A nanobody against a Microgenomates DUF6922 protein

The starting design is a nanobody of 125 residues that sits against a largely helical face of a DUF6922 domain-containing protein from the Microgenomates group. Its CDR2 loop supplies most of the hydrophobic contact, while CDR1 and CDR3 add hydrogen bonds. All structures and outcomes here are computed, with each edit judged from a predicted complex and nothing measured.

Target sequence: MAKLPSFLKRYFWDVKFSNLDSKKRSTYIIERLLELGNINALHWVFKKYPQTTIKQIICQSPALSKKTANFWSLILDIPKNQIRCLQPDFQKIHKAIWPY

Starting nanobody sequence: DVQLVESGGGLVQPGGSLRLSCAASGRTSSISDMGWFRQAPGKAREFVVAIFLGIIYNDAVSLEGRFTISRDNAKNTVYLQINSLRPEDTAVYYCASALDDSPGILDNPNNVDYWGQGTLVTVSS

Predicted structure:
């Protein structure tokens, strides 16, 4: 079981931290730390996972906020037209599913 | 092996500005973090600022925003812009780098893999 270092526990309040597997739950971990992580957490993410994997998750994630997606678009030089949650159609689908 | 060469130090008046450079050479593809430390006479070497993937981190309380780092990836060079210089900024400024397998960030000198030789900044009183 590929455990996370304990200093990351503060970011995973909604699950049992000891059960997180950095390989099996990588998408969830990457999304959470890109959204909420401090510099130490981000340093760990980019050393732990290939940058190509991180970029793919940013492009495809429905869970990242627009603020976070825009930030990482700039930092990682990802064209915004490749990021799902920044597309106008994503907003329309989201409003239809979430009625308010 | 990585070599770090600082330049741009010198004598400046209080309130002035100075731009330091640090060029990295050798096996630079393994470098993840670059940054700056300084050591005043009779004091321990202290962390100033570093950069990781365009993300800047520093001890903002100590530096009051007067120190700005930037990185030119094509030249493997980092710059330290020092504004509103004060006599207490007098120190030898050291470039520091960490490899991609370093155990942590540069604010701990034990995480530094390579040091430059230093460049002296003197702020006249």
């Amino acid at each position: 079981m590929a455990k996370l270092p304990s200093f990351l526990k503060r970011y995973f309040w909604d699950v049992k931290f000891s059960n997180l597997d950095s390989k099996k739950r990588s998408t969830y971990i990457i999304e959470r730390l890109l959204e909420l992580g401090n510099i130490n957490a981000l340093h760990w993410v980019f050393k732990k996972y290939p940058q190509t994997t991180i970029k793919q998750i940013i492009c495809q994630s429905p869970a990242l906020s627009k603020k976070t997606a825009n930030f990482w678009s700039l930092i990682l030089d990802i064209p915004k037209n490749q990021i799902r949650c920044l597309q106008p159609d994503f907003q329309k689908i989201h409003k239809a599913i979430w009625p308010y | 092996d990585v070599q770090l060469v600082e330049s741009g130090g010198g004598l400046v008046q209080p309130g002035g500005s100075l731009r330091l450079s640090c060029a990295a050479s050798g096996r630079t593809s393994s470098i993840s973090d670059m940054g700056w430390f300084r050591q005043a006479p009779g004091k321990a070497r202290e962390f100033v600022v570093a950069i990781f993937l365009g993300i800047i981190y520093n001890d903002a309380v100590s530096l009051e925003g007067r120190f700005t780092i930037s990185r030119d990836n094509a030249k493997n060079t980092v710059y330290l812009q020092i504004n509103s210089l004060r006599p207490e900024d007098t120190a030898v400024y050291y470039c520091a780098s960490a490899l991609d397998d370093s155990p942590g960030i540069l604010d701990n000198p034990n995480n530094v893999d390579y040091w430059g030789q230093g460049t002296l900044v003197t702020v006249s009183s």

Numbering runs sequentially along each chain and follows no antibody scheme. In CDR2, F52 rests against target H43 and F46, L53 against target F46, I55 against target I39, F71 and W72, and Y57 against target I39. In CDR1, D33 hydrogen-bonds to target H43. In CDR3, the backbone of S102 hydrogen-bonds to target K47, and I105 lies against target I39 and H43. Every round edits the working design, the best so far, and is compared with it.

Round 1 makes I55E in CDR2 and G104F in CDR3, and computed binding goes down sharply. The variant cannot be placed reliably on the target, so its contacts are unknown. Glutamate puts a charge where I55 meets the nonpolar target residues I39, F71 and W72, which is probably costly. Phenylalanine adds bulk where G104 only grazes target H43 and K47. Either could be responsible, and neither is kept.

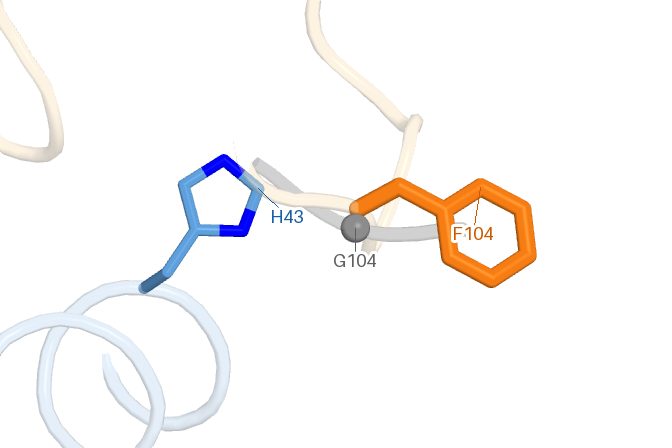
G104F near target H43, with the variant overlaid on the earlier pose; close-ups show the old side chain in gray, the new one in orange and target residues in blue. Here and below, any dashes link polar atoms that lie close in one sampled model; the text counts only contacts that most of the models share.

Round 2 pairs F52W with I105Y, and the nanobody is predicted to bind much more weakly. Both original side chains touch target H43, with F52 also reaching target F46 and I105 target I39. Two larger aromatics may crowd this stretch of helix, although no dependable pose emerges to show it. Both edits are dropped.

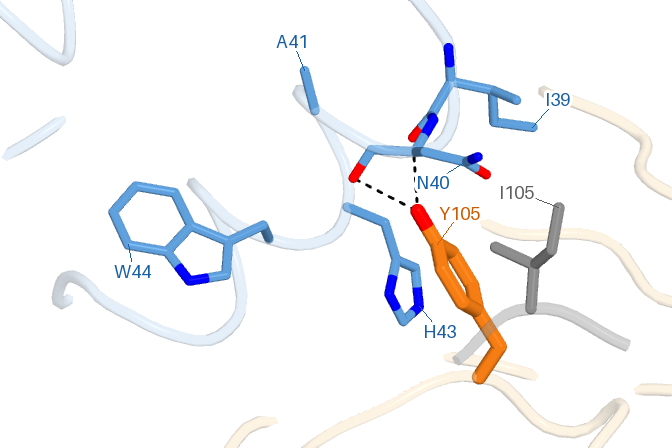
I105Y with target I39, N40, A41, H43 and W44.

Round 3 tries Y57F alone, which is predicted to diminish binding greatly. Y57 leans on target I39, and phenylalanine keeps the ring while losing only the hydroxyl, yet the variant's placement becomes uncertain. The known contact does not explain so large an effect. Tyrosine stays.

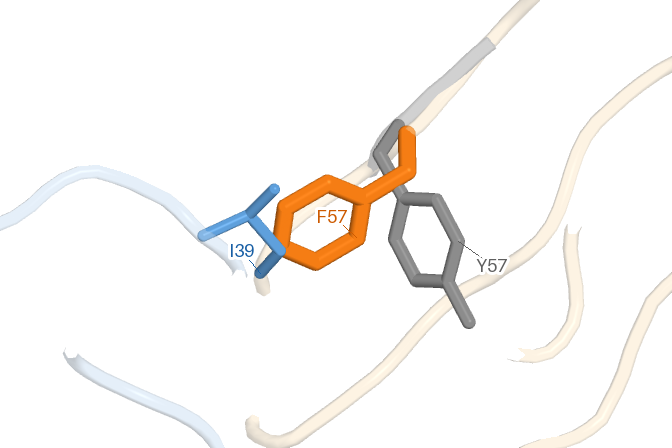
Y57F beside target I39, overlaid on the earlier pose.

In round 4, F52L and L99V are predicted to destabilize the complex severely, and no clear binding arrangement remains. Leucine is still hydrophobic but lacks the flat ring that F52 lays against target H43 and F46. L99, in CDR3, only brushes target K47, which makes position 52 the likelier cause, though the pair cannot be separated. The working design is unchanged.

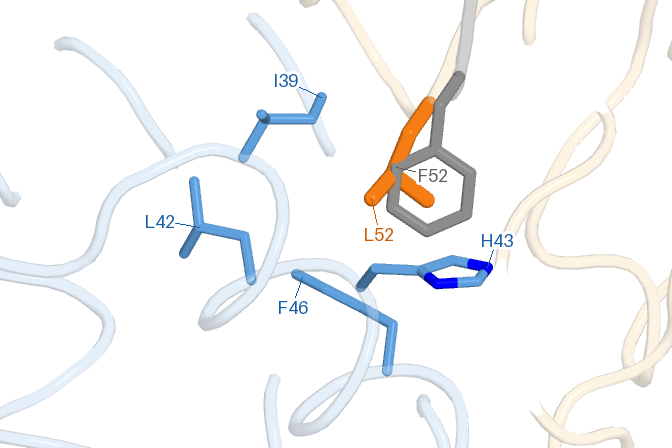
F52L with target I39, L42, H43 and F46.

Round 5 brings I55F and S102P, and the variant is predicted to bind worse. Its position on the target is unresolved. A rigid ring may fit less well than isoleucine among target I39, F71 and W72. Proline restricts the backbone and removes its amide hydrogen, which could disturb the hydrogen bond from S102 to target K47. Neither edit goes forward.

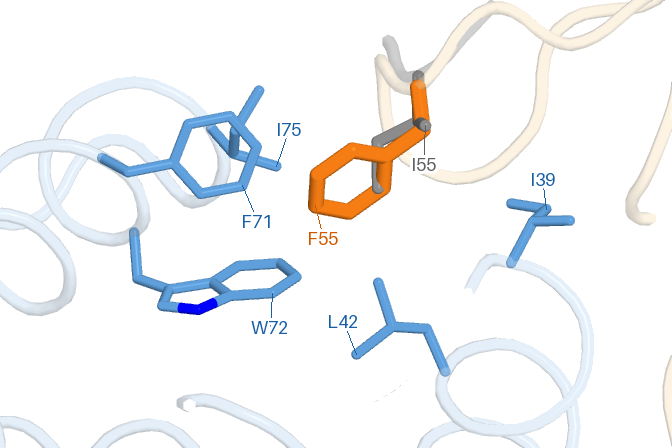
I55F overlaid on the earlier pose, among target I39, L42, F71, W72 and I75.

Round 6 makes the single edit F52D, and computed binding falls steeply. No trustworthy pose is found, but this time the loss belongs to one position. A short, charged aspartate presumably cannot replace a phenyl ring against target H43 and F46. Together with the tryptophan and leucine variants, this suggests that both the shape and the nonpolar surface of F52 matter, and it is retained.

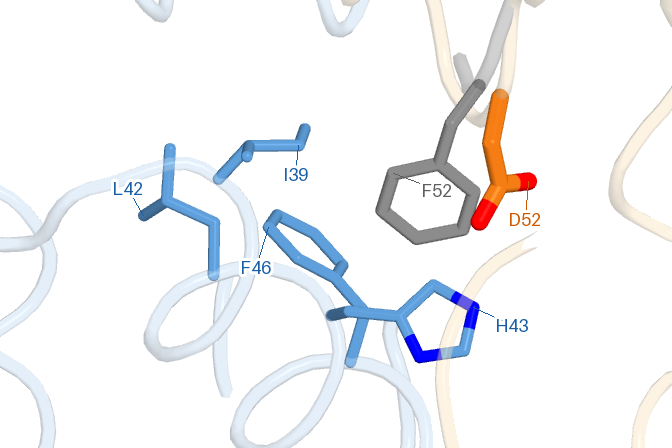
F52D overlaid on the earlier pose, facing target I39, L42, H43 and F46.

Round 7 combines S32Y in CDR1 with I55A, and the pair is predicted to diminish binding heavily. Alanine removes most of the side chain that reaches target I39, F71 and W72, probably leaving a gap. Tyrosine is far larger than S32, which just skims target H43 and K47. With no reliable structure for the variant, both explanations remain open, and both edits are discarded.

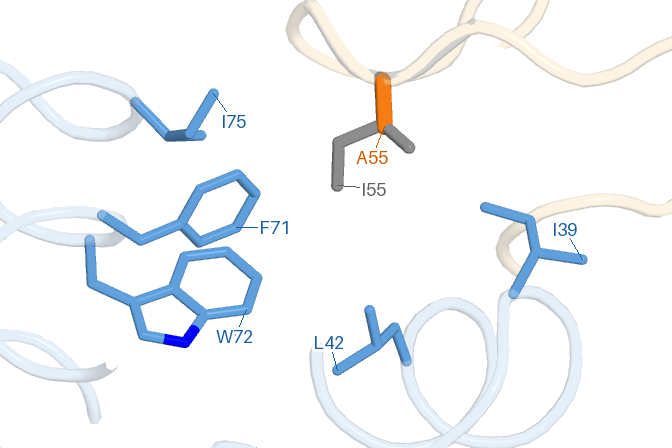
I55A overlaid on the earlier pose, with target I39, L42, F71, W72 and I75.

Round 8 tests D100N in CDR3, and computed binding is about the same. Aspartate and asparagine each make only glancing contact with target K47, so the negative charge appears to contribute little. Nanobody Y57 picks up a contact with target H43, without evident benefit. The working design keeps D100.

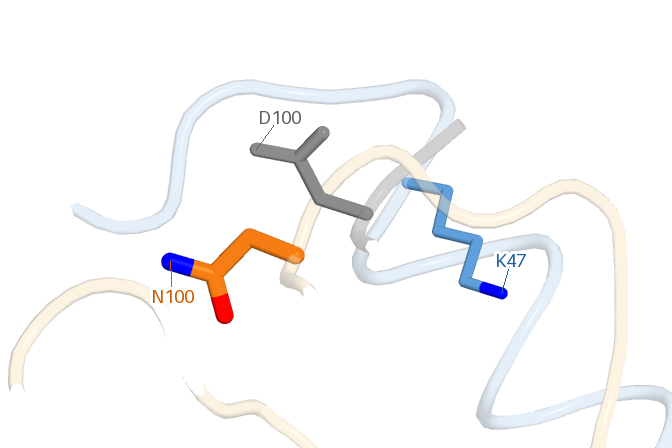
D100N next to target K47.

With D33H and L53M in round 9, the nanobody is predicted to bind far worse and has no well-defined pose. Histidine replaces the carboxylate that hydrogen-bonds to target H43 with a bulkier, mostly neutral ring. Methionine trades the branched side chain against target F46 for a more flexible one. The lost carboxylate is a plausible cause, but it is not tested alone. Both edits are set aside.

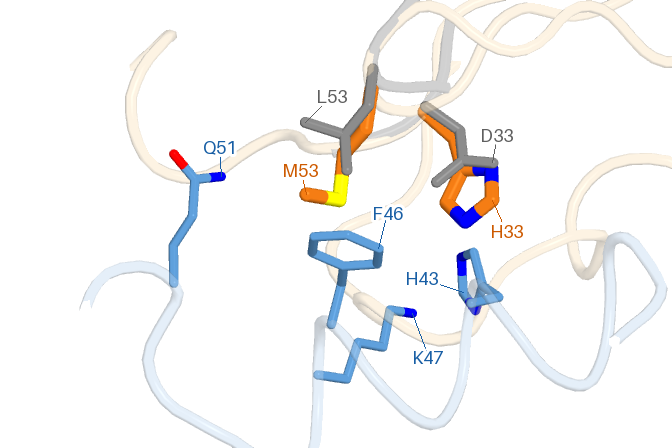
L53M and D33H overlaid on the earlier pose, near target H43, F46, K47 and Q51.

Round 10 introduces G54K and G104D, which are predicted to boost binding. G54 has only marginal contact with target I75, whereas lysine lies against I75 and forms a salt bridge with target D77 in a loop. Lysine suits such a spot because it has a nonpolar stem and a charged tip. D104 merely grazes target H43, and the backbone of nanobody L99 gains a hydrogen bond to target K47. The contacts point toward K54, but the gain belongs to the pair, and both enter the working design.

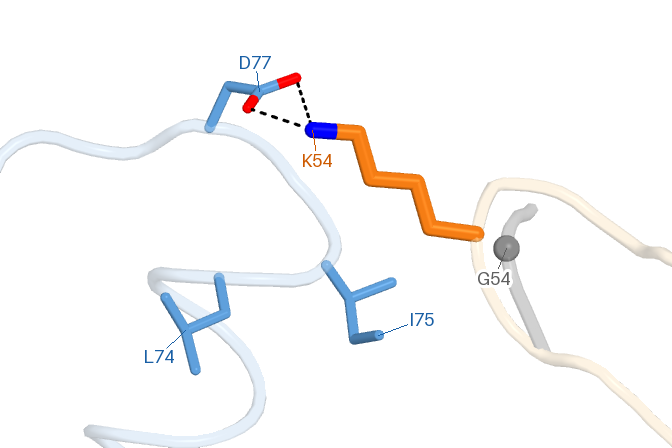
G54K with target L74, I75 and D77.

Round 11 makes D33P and K54L, and the complex is predicted to be destabilized. Proline still touches target H43 but loses the hydrogen bond, and leucine still touches target I75 but loses the salt bridge to target D77. The nanobody shifts: its S30 hydrogen-bonds to the backbone of target I75, and its I31 meets target F46 and Q51. Meanwhile its I55 leaves target W72 and I75, and its L99 loses the bond to target K47. The new contacts apparently do not make up for these losses, so D33 and K54 remain.

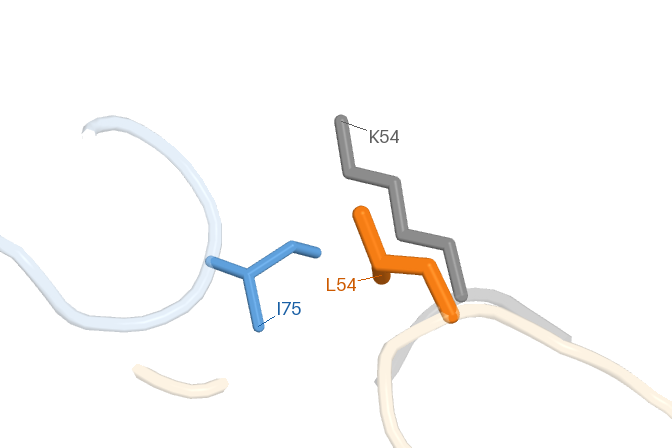
K54L beside target I75, with the old nanobody overlaid on the new pose.

In round 12, I55L and D101E give a design predicted to bind more tightly. In the working design, I55 touches target I39, W72 and I75. Leucine keeps these and also reaches target L42 and F71, perhaps because branching farther from the backbone fills the hollow better. D101 only brushes target K47, and E101 has no consistent target contact. Elsewhere on the nanobody, D33 gains a salt bridge to target K47, F52 comes against that same lysine, and the P103 backbone hydrogen-bonds to target H43. Leucine is the more obvious contributor, though it is not isolated, and both edits are carried forward.

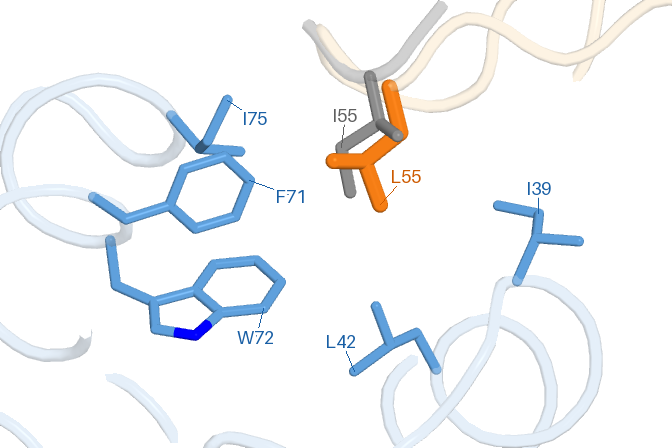
I55L among target I39, L42, F71, W72 and I75.

Round 13 makes I105M alone, and computed binding goes up. By now I105 touches only target H43, while methionine spans target I39, N40 and H43. Its longer, flexible chain can probably follow the helix surface in a way that isoleucine or a rigid tyrosine cannot. The gain comes even though nanobody F52 loses its contact with target K47 and P103 its bond to target H43. M105 joins the working design.

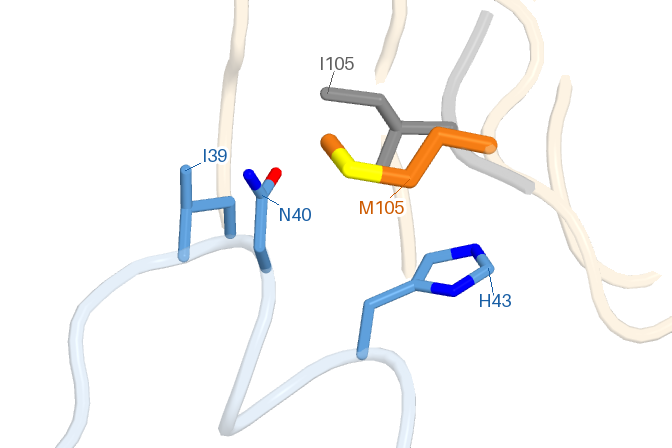
I105M along target I39, N40 and H43.

Round 14 tries L55Y, which is predicted to destabilize the complex greatly. Tyrosine still touches target I39, L42, F71 and W72, but no longer I75. Neighboring contacts suffer too, as nanobody Y57 loses target I39 and M105 loses target I39 and N40. The ring seems too bulky for the hollow and may lever nearby side chains away, a reading consistent with the earlier phenylalanine variant. L55 stays.

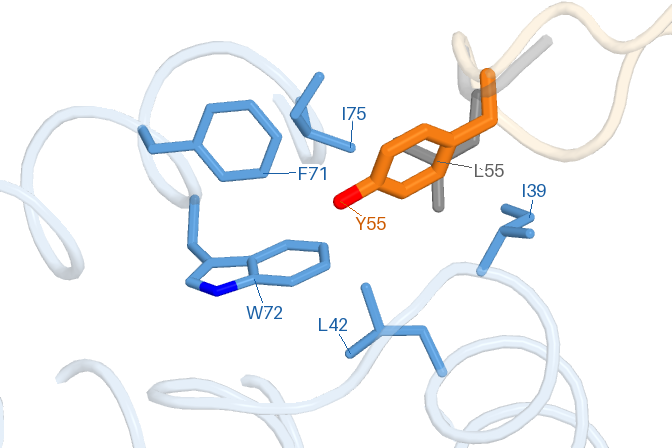
L55Y among target I39, L42, F71, W72 and I75.

Round 15 returns to D100N in the updated design, and predicted binding is essentially unchanged. Position 100 now hydrogen-bonds to target K47 through its backbone, which asparagine does as readily as aspartate. That would explain why the side-chain charge matters so little. The edit is not adopted.

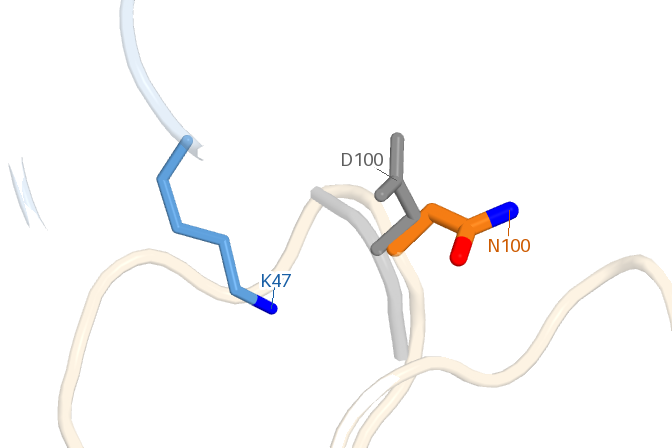
D100N and target K47.

Round 16 combines D33E with M105I, and the result is predicted to bind much more weakly. Glutamate keeps the hydrogen bond to target H43 but loses the salt bridge to target K47, suggesting that its extra carbon misplaces the charge. Isoleucine touches target N40 and H43 but gives up I39. Nanobody F52 regains contact with target K47, while L99 loses its backbone bond to it. Round 13 already favors methionine over isoleucine, but how much D33E adds to the loss is unsettled. Neither is kept.

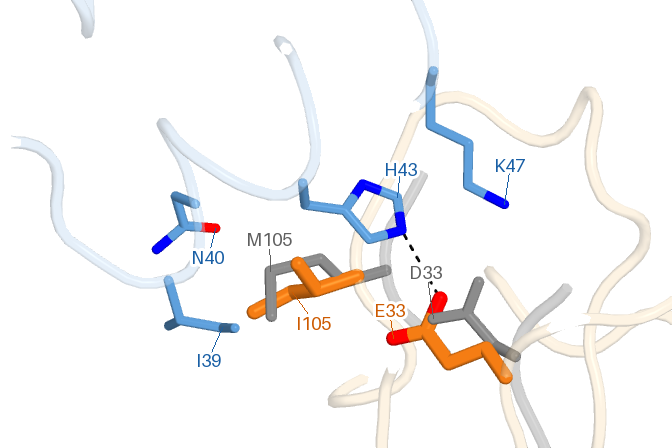
M105I and D33E with target I39, N40, H43 and K47.

The best design overall is the one from round 13, carrying G54K, I55L, D101E, G104D and I105M. It is predicted to bind far better than the starting nanobody, although confidence in its modelled interface is only moderate.

Final nanobody sequence: DVQLVESGGGLVQPGGSLRLSCAASGRTSSISDMGWFRQAPGKAREFVVAIFLKLIYNDAVSLEGRFTISRDNAKNTVYLQINSLRPEDTAVYYCASALDESPDMLDNPNNVDYWGQGTLVTVSS

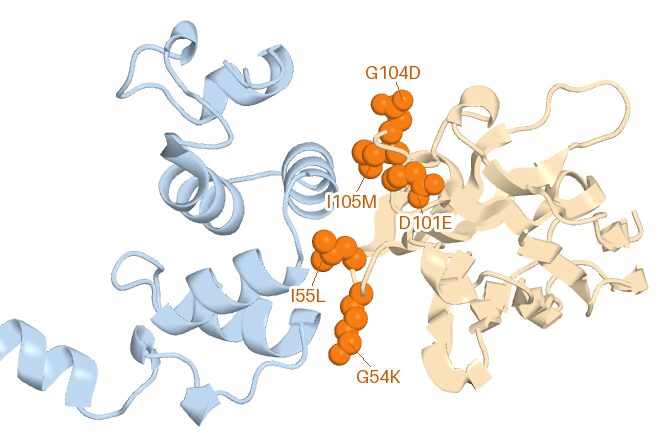
The whole final complex, with the target in pale blue, the nanobody in pale orange and side chains that differ from the start as orange spheres.

On this target, the predictions favor a closely fitted hydrophobic core. The hollow formed by target I39, L42, F71, W72 and I75 is best served by leucine at nanobody position 55. Tyrosine there is disfavored on its own, and phenylalanine, alanine and glutamate each appear in variants with weaker predicted binding. Around it, the predictions favor F52 against target H43 and F46, L53 against target F46, Y57 with its hydroxyl retained beside target I39, and a flexible M105 along target I39, N40 and H43.

At the rim, the predictions favor well-placed polar groups. Nanobody K54 lies across target I75, pairs with target D77 and hydrogen-bonds to the backbone of target L74. A short acidic side chain at nanobody position 33 engages both target H43 and K47. That lysine also bonds to nanobody S32 and to the backbones of L99, D100 and S102, so the shape of CDR3 probably matters more than the charge at position 100. The changes to avoid are extra aromatic bulk, smaller or charged side chains in the hydrophobic core, and replacements that give up the salt bridges to target K47 and D77.